The starting design is an antibody Fv, heavy and light variable domains together, set against a maltogenic amylase-like C-terminal domain-containing protein from Bacillales. It sits mostly on loops, with its CDRs spread over a mixed surface of aromatic, polar and charged side chains. All structures and changes in binding described here come from computation, and none has been measured.

Target sequence: MFYYYKKLIELRKQNEIIVYGTYELILEDDEEIYAFTRTLGEDKVLVICNFTNNSPTFNLPKDIDFTSTELLISNYETKQNEDISKIVLKPYEARVYRLKK

Starting Fv: VH: EVQLQESGPSLVKPSQTLSLTCSVTGDSIYFKLWSWIRKFPGNKLEYMGYIALFGITYYHPSLKSRISITRDTSKNQYYLQLNSVTTEDTATYYCASPDLTVWGAGTTVTVSS VL: DIVLTQSPATLSVTPGDSVSLSCRASQSVLYFLHWYQQKSHESPRLLIKYADELNSGIPSRFSGSGSGTDFTLSINSVETEDFGMYFCQQDLSMPYTFGGGTKLEIK

Co-folded model of the target and the binder:
């Protein structure tokens, strides 16, 4: 039961960012990767999606500031201590990070 | 903890369709990528394909004309269908979680008349 | 397709020996190389992920190394429960592929 309450709290917080946070598309010229941020105050969420069965590299734009990251959602198991500034994405890999300042 | 279990017939006649079910517990299949793999006699493993979010599939090129992978998220199950089987499709069939981290117990399917 | 070549095909050892198993890829897979153990009548068991990360619950006598095209699985002081088949697998490029396996058997 504790897991269920933790999950609900996380979903509620993410919904506030999704509903009220300022949307910004990044990598808009990339034909394989769809990525964007939602920002609400000091909270920022980064979404990264590979819409291909290829393995493209995601490069994080330098103007996105953070001191640490927390992986919220992934459809794959990620490598430990992975630097999110440069990620080789697996086919149809999708990730959601919280960025902390 | 994620668990997977294959079910279906152990004997299929040549030219028929092989149909298997993977039942998943401990995680939802909705968001993640779920796989089918088979092991032939002689210990050769072949990745057959996956089903992912929105029902997006990938099929091994050698199987593309004969294979179908589908899912029912309300039952938390996904399915393998392999048409027009021959004796060369005799193998142990496994379903597997994302990253092939957890495998089902496997089900041995013999294609014989 | 990326071909993974494992050597040796069979490795006969005495419990307590230390061994190394090789996996060579036909082109770079970066660190997207994983190792599995399969014993008779069991499903594959993930040992090493991303070339060198020990999977949860796997004994520390197992370790992995390498990147790109050349990878090694090492077993320090083989125990009787370690005998069986070992497979490498790449997931950088579709189709995912497996090596032909190395059989670890008792001498």
């Amino acid at each position: 039961m504790f897991y269920y309450y933790k999950k609900l709290i996380e979903l509620r917080k993410q919904n506030e960012i999704i509903v009220y946070g300022t949307y910004e598309l990044i990598l808009e010229d990339d034909e394989e990767i769809y990525a964007f941020t939602r920002t609400l105050g000091e909270d920022k969420v980064l979404v990264i999606c590979n819409f291909t069965n290829n393995s493209p590299t995601f490069n994080l734009p330098k103007d996105i500031d953070f001191t640490s990251t927390e992986l919220l959602i992934s459809n794959y198991e990620t490598k430990q201590n992975e630097d999110i500034s440069k990620i080789v994405l697996k086919p149809y890999e999708a990730r959601v990070y919280r960025l902390k300042k | 903890e994620v668990q997977l279990q294959e079910s279906g017939p152990s004997l299929v006649k040549p030219s028929q369709t092989l149909s298997l079910t993977c039942s998943v517990t401990g995680d939802s299949i909705y968001f993640k990528l779920w796989s089918w793999i088979r092991k032939f006699p002689g210990n050769k493993l072949e990745y057959m394909g996956y089903i992912a979010l929105f029902g997006i599939t990938y099929y091994h090129p050698s199987l593309k004309s004969r294979i179908s992978i589908t899912r029912d998220t309300s039952k938390n199950q996904y399915y393998l269908q392999l048409n027009s089987v021959t004796t060369e499709d005799t193998a142990t069939y496994y379903c597997a979680s994302p990253d092939l981290t957890v495998w089902g117990a496997g089900t041995t399917v013999t294609v014989s008349s | 397709d990326i071909v993974l070549t494992q050597s040796p095909a069979t490795l006969s050892v005495t419990p307590g020996d230390s061994v190394s198993l090789s996996c060579r890829a036909s082109q770079s897979v970066l660190y997207f190389l994983h190792w599995y153990q399969q014993k008779s009548h069991e499903s594959p068991r993930l040992l090493i992920k991303y070339a060198d990360e020990l999977n949860s619950g796997i004994p520390s006598r197992f370790s992995g190394s390498g990147s790109g095209t050349d990878f090694t699985l090492s077993i320090n002081s083989v125990e009787t429960e370690d005998f069986g088949m070992y497979f490498c697998q790449q997931d950088l490029s579709m189709p995912y592929t497996f090596g032909g396996g190395t059989k670890l058997e008792i001498k």

Binder residues carry H: or L: for their chain and are numbered sequentially, without an antibody numbering scheme. Target residues have no prefix.

Initially, H:F31, H:K32 and H:L33 lie along the target from I73 to Y76, while H:Y50 and H:I56 rest on Y92. H:D99 sits beside E77 and forms a salt bridge with K90. The light chain covers E77 to Q80, V88, K90 and P91, with salt bridges from L:K49 to E77, L:E53 to K79 and L:D91 to K90. Each step modifies the best design so far, the reference, and is judged against it.

Step 1, H:Y58E + L:D91S, is predicted to decrease affinity. In the reference, H:Y58 only grazes N53, whereas L:D91 lies against K90 and pairs with its charge. Serine cannot make that salt bridge, a plausible cost, but the variant has no reliable pose and the two replacements cannot be separated.

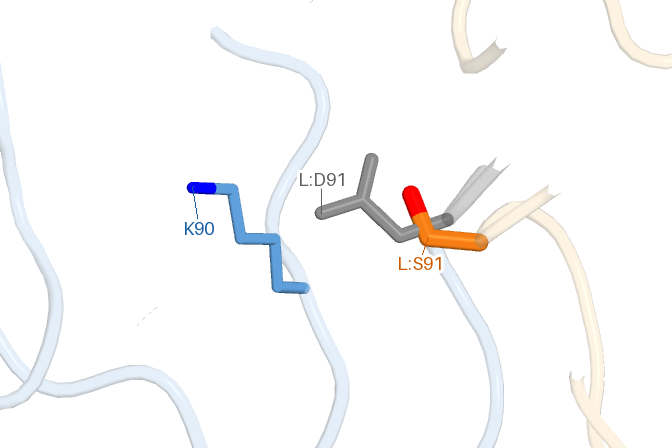
L:D91S beside K90, with the old side chain in gray, the new one in orange and target residues in blue. Dashes in these pictures mark polar contacts in a single prediction; only those that persist from model to model count as bonds in the text.

In step 2, the H:F31Y + H:I56K variant loses predicted affinity. H:F31 normally rests on I73, S74 and N75, and H:I56 on Y92. Adding a hydroxyl to one and a charge to the other may make these surfaces costlier to bury, though no dependable pose emerges to check this. The starting design remains the reference.

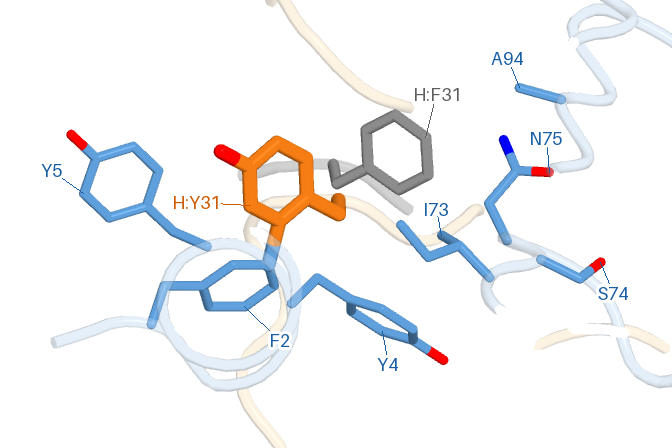
H:F31Y with F2, Y4, Y5, I73, S74, N75 and A94.

Step 3 is H:L53Y + L:Y50W, and its modelled binding is improved. H:L53 has no lasting contact, but tyrosine there reaches Y92, packing on it and hydrogen bonding to its backbone. L:W50 lies across E77, T78 and K79, giving up the old tyrosine's hydrogen bonds to K90 and the E77 backbone. Elsewhere, H:Y50 gains P91, while the packing of L:L30 on V88, L:E53 on Q80 and L:D91 on K90 fades. The new hold on Y92 looks the likelier benefit. Both replacements enter the reference.

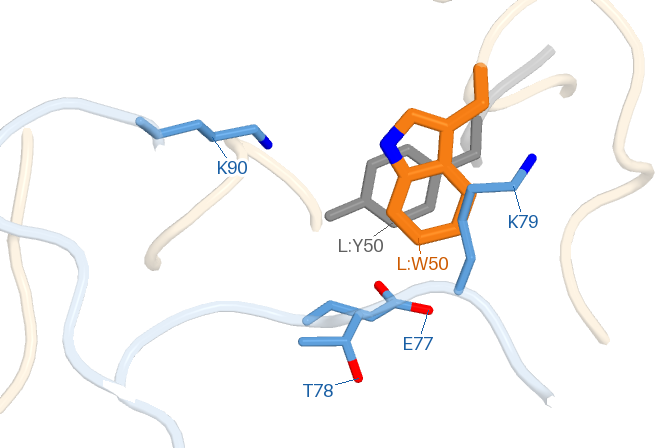
L:Y50W with E77, T78, K79 and K90.

For step 4, H:Y30R, the computed result is a large loss relative to the reference. H:Y30 rests on M1, and arginine swaps its ring for a flexible, charged chain. No convincing pose remains. Losing a nonpolar contact could contribute, but that peripheral touch hardly explains so large an effect.

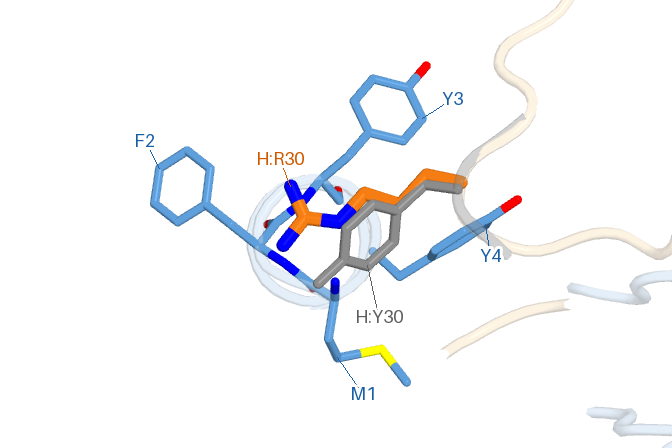
H:Y30R, overlaid on the earlier design's pose, with M1, F2, Y3 and Y4.

Step 5, H:F31M + H:D99W, sharply decreases predicted affinity. In the reference, H:F31 fits against Y4, I73, N75 and A94. H:D99 touches Y76 and E77, hydrogen bonds to the E77 backbone and pairs with K90. Methionine lacks the flat ring, and tryptophan may be too bulky for a tight polar site. Either could be responsible, as the complex cannot be placed with confidence.

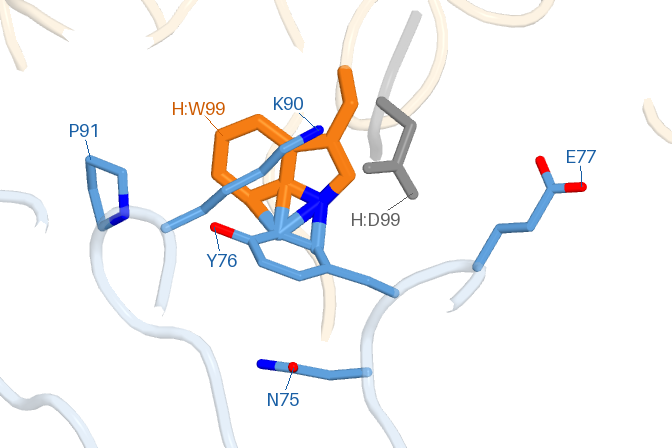
H:D99W with N75, Y76, E77, K90 and P91.

In step 6, the L:K49S variant loses a great deal of predicted affinity. This framework lysine lies against E77 and forms a salt bridge with it, which a short, neutral serine cannot do. There is no trustworthy pose to inspect, but one inference is that E77 needs the countercharge while the acidic H:D99 is so near.

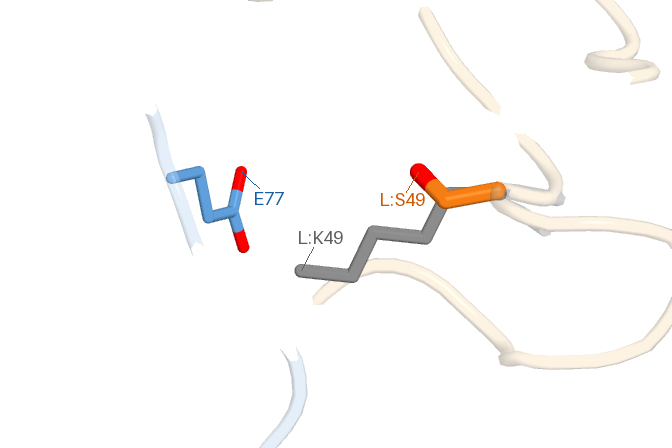
L:K49S, overlaid on the earlier design's pose, with E77.

Step 7 brings H:S28Y + H:L33V, and predicted binding is improved. H:28 makes no steady contact as either residue. H:L33 only brushes N75, Y76 and P91 in the reference, whereas valine settles against Y76. The shorter, branched side chain may let the loop sit closer, although it is not tested alone. Both replacements are carried forward.

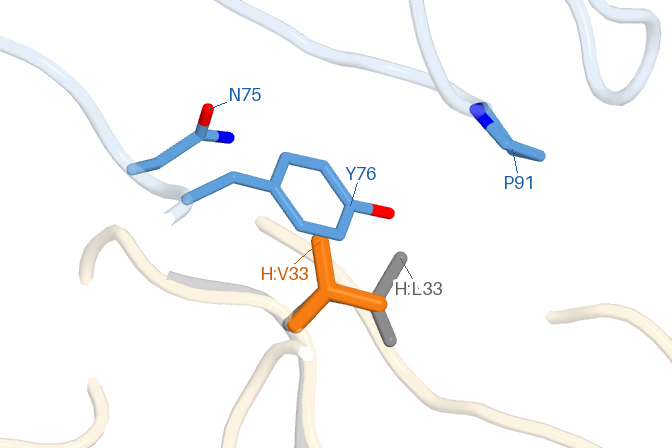
H:L33V with N75, Y76 and P91.

For step 8, L:F32L + L:Y96F, the prediction is a loss relative to the reference. Leucine keeps the L:32 contact with V88. L:F96 packs on P91, where the tyrosine only skims K90 and P91. These contacts do not account for the decline, and the pair is dropped.

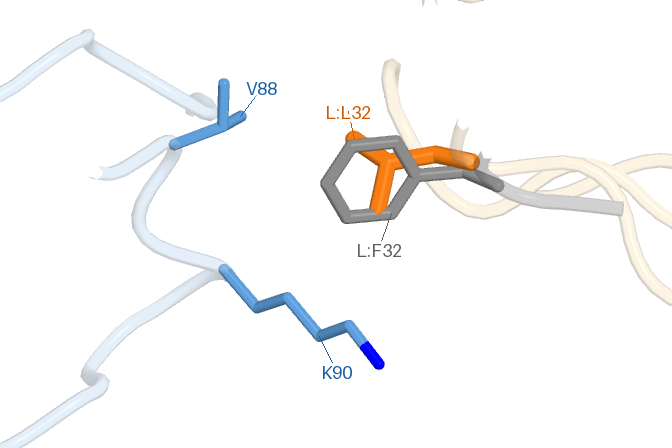
L:F32L with V88 and K90.

Step 9, H:A52N + L:Y31K, greatly decreases predicted affinity. H:A52 just reaches Y92, and L:Y31 rests on K79. Putting a lysine next to K79 could turn that packing into repulsion, and asparagine might fit poorly near Y92. Without a reliable pose, both remain guesses.

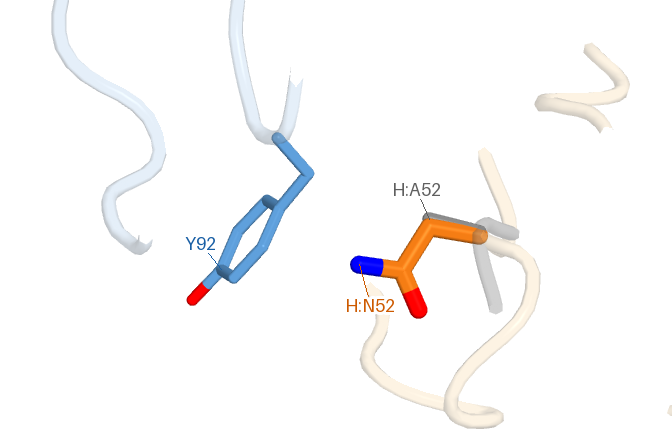
H:A52N, overlaid on the earlier design's pose, with Y92.

In step 10, the H:D99N variant gains predicted affinity. Asparagine keeps the packing on Y76 and E77 and the hydrogen bond to the E77 backbone. It gives up the salt bridge with K90, but also removes a negative charge from beside E77. Nearby, H:P98 now meets Y76, and H:T101 touches and hydrogen bonds to E77. Relieving the repulsion appears to be worth more than the salt bridge, and an amide does this with almost no change in shape. This becomes the reference.

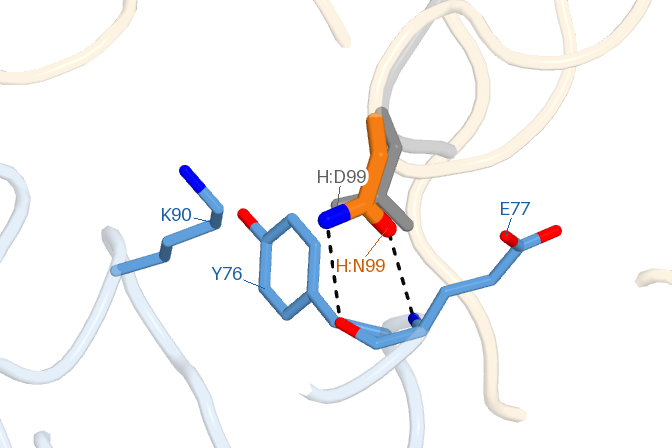
H:D99N with Y76, E77 and K90.

Step 11 is the reversion L:W50Y, and modelled binding is essentially unchanged. Tyrosine still covers T78 and K79 and recovers its hydrogen bonds to K90 and the E77 backbone, while L:E53 bonds to the Q80 backbone. Those bonds seem to balance tryptophan's broader surface. The tie also suggests that H:L53Y drives the gain in step 3, though the background now differs. L:W50 stays.

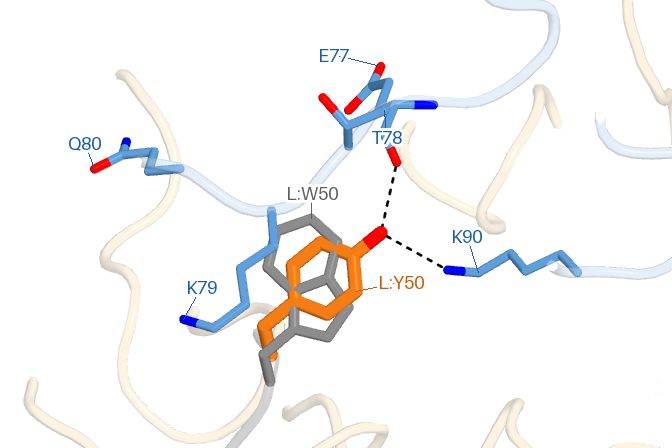
L:W50Y with E77, T78, K79, Q80 and K90.

For step 12, H:Y28S + L:Y96W, the computed result is rough parity with the reference. H:28 again has no steady partner. L:W96 packs on P91, where tyrosine only grazes Y76, K90 and P91. Unless the effects cancel, this points to H:L33V as the useful half of step 7. Neither replacement is kept here.

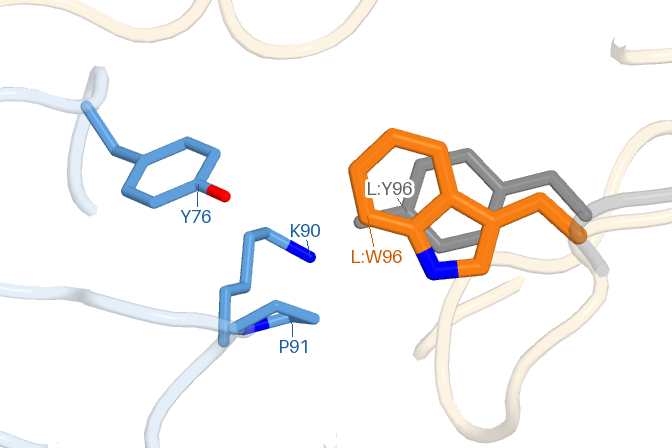
L:Y96W with Y76, K90 and P91.

Step 13, L:F32L + L:L92I, does not appreciably alter predicted affinity, so the reference stands. Leucine still meets V88. L:92 hydrogen bonds to S55 through its own backbone, which isoleucine does equally well. With L:F32L tolerated here, suspicion for step 8 shifts toward L:Y96F, without settling the matter.

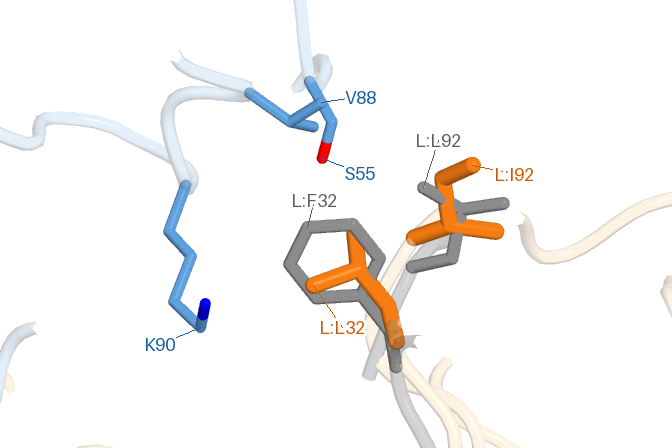
L:F32L + L:L92I with S55, V88 and K90.

In step 14, the H:Y50F + H:A52T + L:Y96W variant gains predicted affinity. H:F50 keeps P91 and Y92 without needing a hydroxyl. H:T52 hydrogen bonds to N75, where alanine offers only a faint touch on Y92, and L:W96 packs on both Y76 and P91. H:V33 and H:Y53 also close on N75, the valine adding a backbone-to-backbone hydrogen bond, while H:P98 eases off Y76. The tighter fit around N75 is a plausible cause, though no single replacement can be credited. All three join the reference.

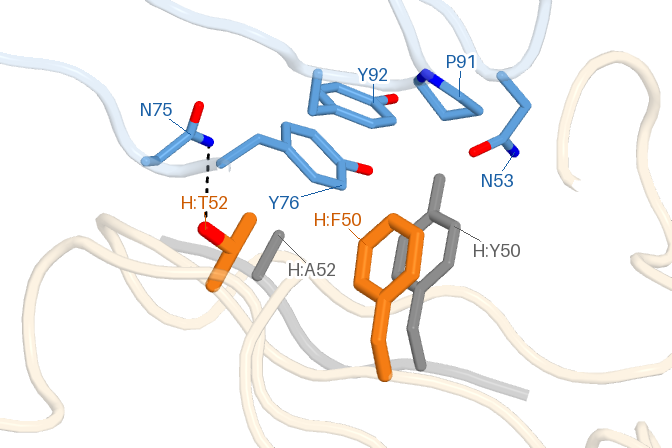
H:Y50F + H:A52T with N53, N75, Y76, P91 and Y92.

Step 15 is H:Y58H, and predicted binding is about unchanged. Histidine keeps the tyrosine's packing on N53 and adds a hydrogen bond to it. At the edge of the site, such a bond may do little more than replace one to water. H:Y58 stays.

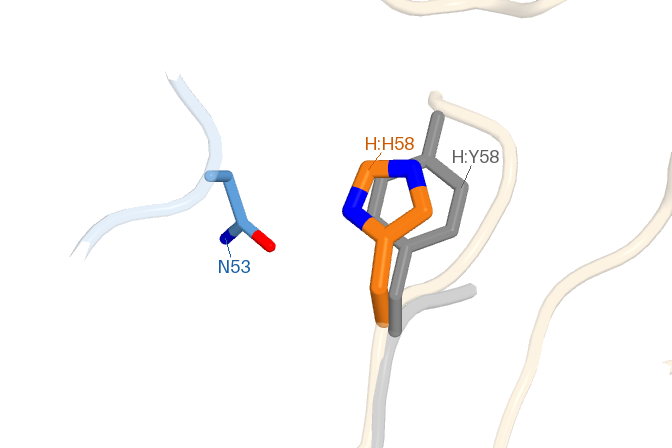
H:Y58H with N53.

For step 16, H:I56V, the prediction is near parity with the reference. Both side chains rest on Y92, so isoleucine's extra carbon seems to contribute little. The reference keeps H:I56.

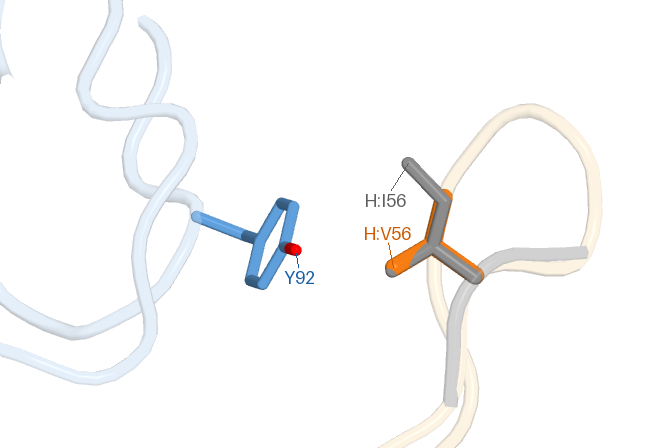
H:I56V with Y92.

Step 17, H:F31V + H:P98L + L:E53S, steeply decreases predicted affinity and leaves no credible pose. H:F31 spans I73, S74, N75 and A94, a patch that valine is probably too small to cover. H:P98 only skims N75 to E77, but its rigidity may shape CDR-H3. L:E53 is by now only loosely against K79 and Q80. The loss could come from any of the three.

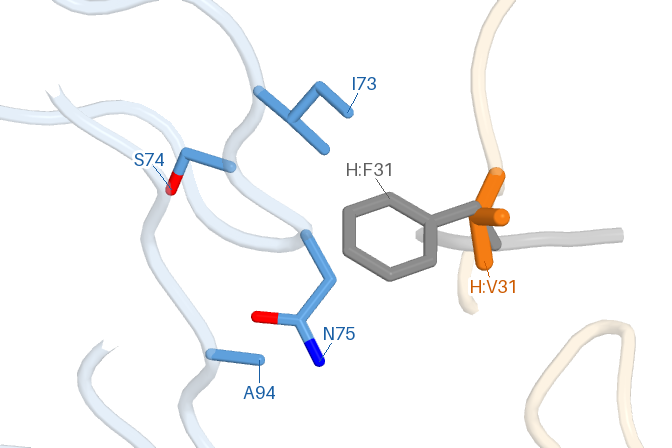
H:F31V with I73, S74, N75 and A94.

In step 18, the L:L30G + L:F32L variant roughly keeps its predicted affinity. Glycine gives up a faint touch on V88, and leucine only brushes V88 and K90, where phenylalanine packs on both. Close packing at V88 therefore seems dispensable. The reference is unchanged.

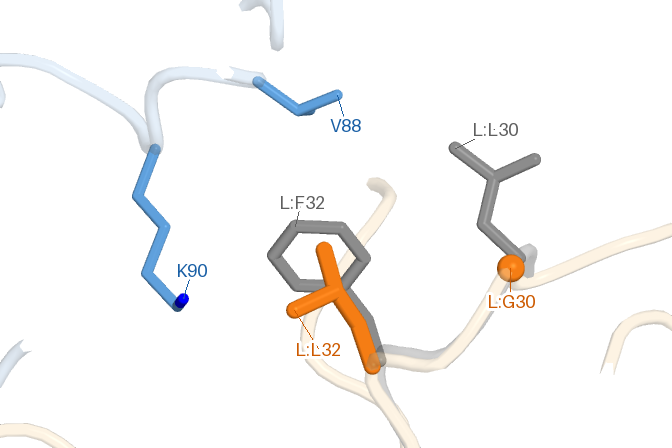
L:L30G + L:F32L with V88 and K90.

The best design overall is the one from step 14, carrying H:S28Y + H:L33V + H:Y50F + H:A52T + H:L53Y + H:D99N + L:Y50W + L:Y96W. It is predicted to bind far better than the start, with a confidently modelled interface.

Final Fv: VH: EVQLQESGPSLVKPSQTLSLTCSVTGDYIYFKVWSWIRKFPGNKLEYMGFITYFGITYYHPSLKSRISITRDTSKNQYYLQLNSVTTEDTATYYCASPNLTVWGAGTTVTVSS VL: DIVLTQSPATLSVTPGDSVSLSCRASQSVLYFLHWYQQKSHESPRLLIKWADELNSGIPSRFSGSGSGTDFTLSINSVETEDFGMYFCQQDLSMPWTFGGGTKLEIK

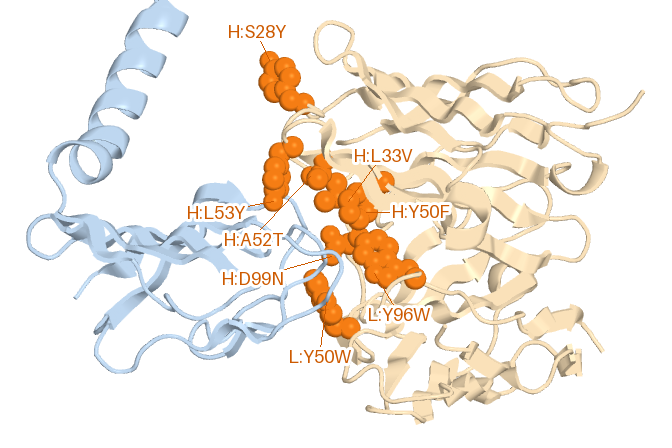
The whole final complex, with the target in pale blue, the binder in pale orange and side chains that differ from the start as orange spheres.

What the predictions favor against this target is a close fit around N75 to E77, with rings covering P91 and Y92. That means a compact valine at H:33, threonine at H:52 to bond with N75, and a neutral amide at H:99 beside E77, supported by H:T101. Around P91 and Y92, they favor phenylalanine at H:50, tryptophan at L:96, and tyrosine at H:53 to reach the Y92 backbone, although these arrive in combinations. L:50 takes either tyrosine or tryptophan over T78 and K79, and H:56, H:58, L:30, L:32 and L:92 tolerate the replacements that end in ties.

The predictions also favor keeping H:F31 on the I73 to A94 contact patch, L:Y31 on K79 and L:D91 paired with K90. Every variant altering these fares worse, though always with other replacements present. H:Y30 and L:K49 are worth retaining because replacing either alone brings a large predicted loss, even though neither is a steady contact in the final model. The things to avoid are an acid next to E77 and, less certainly, a bulky residue at H:99 or a new charge where a nonpolar or aromatic side chain lies against the target.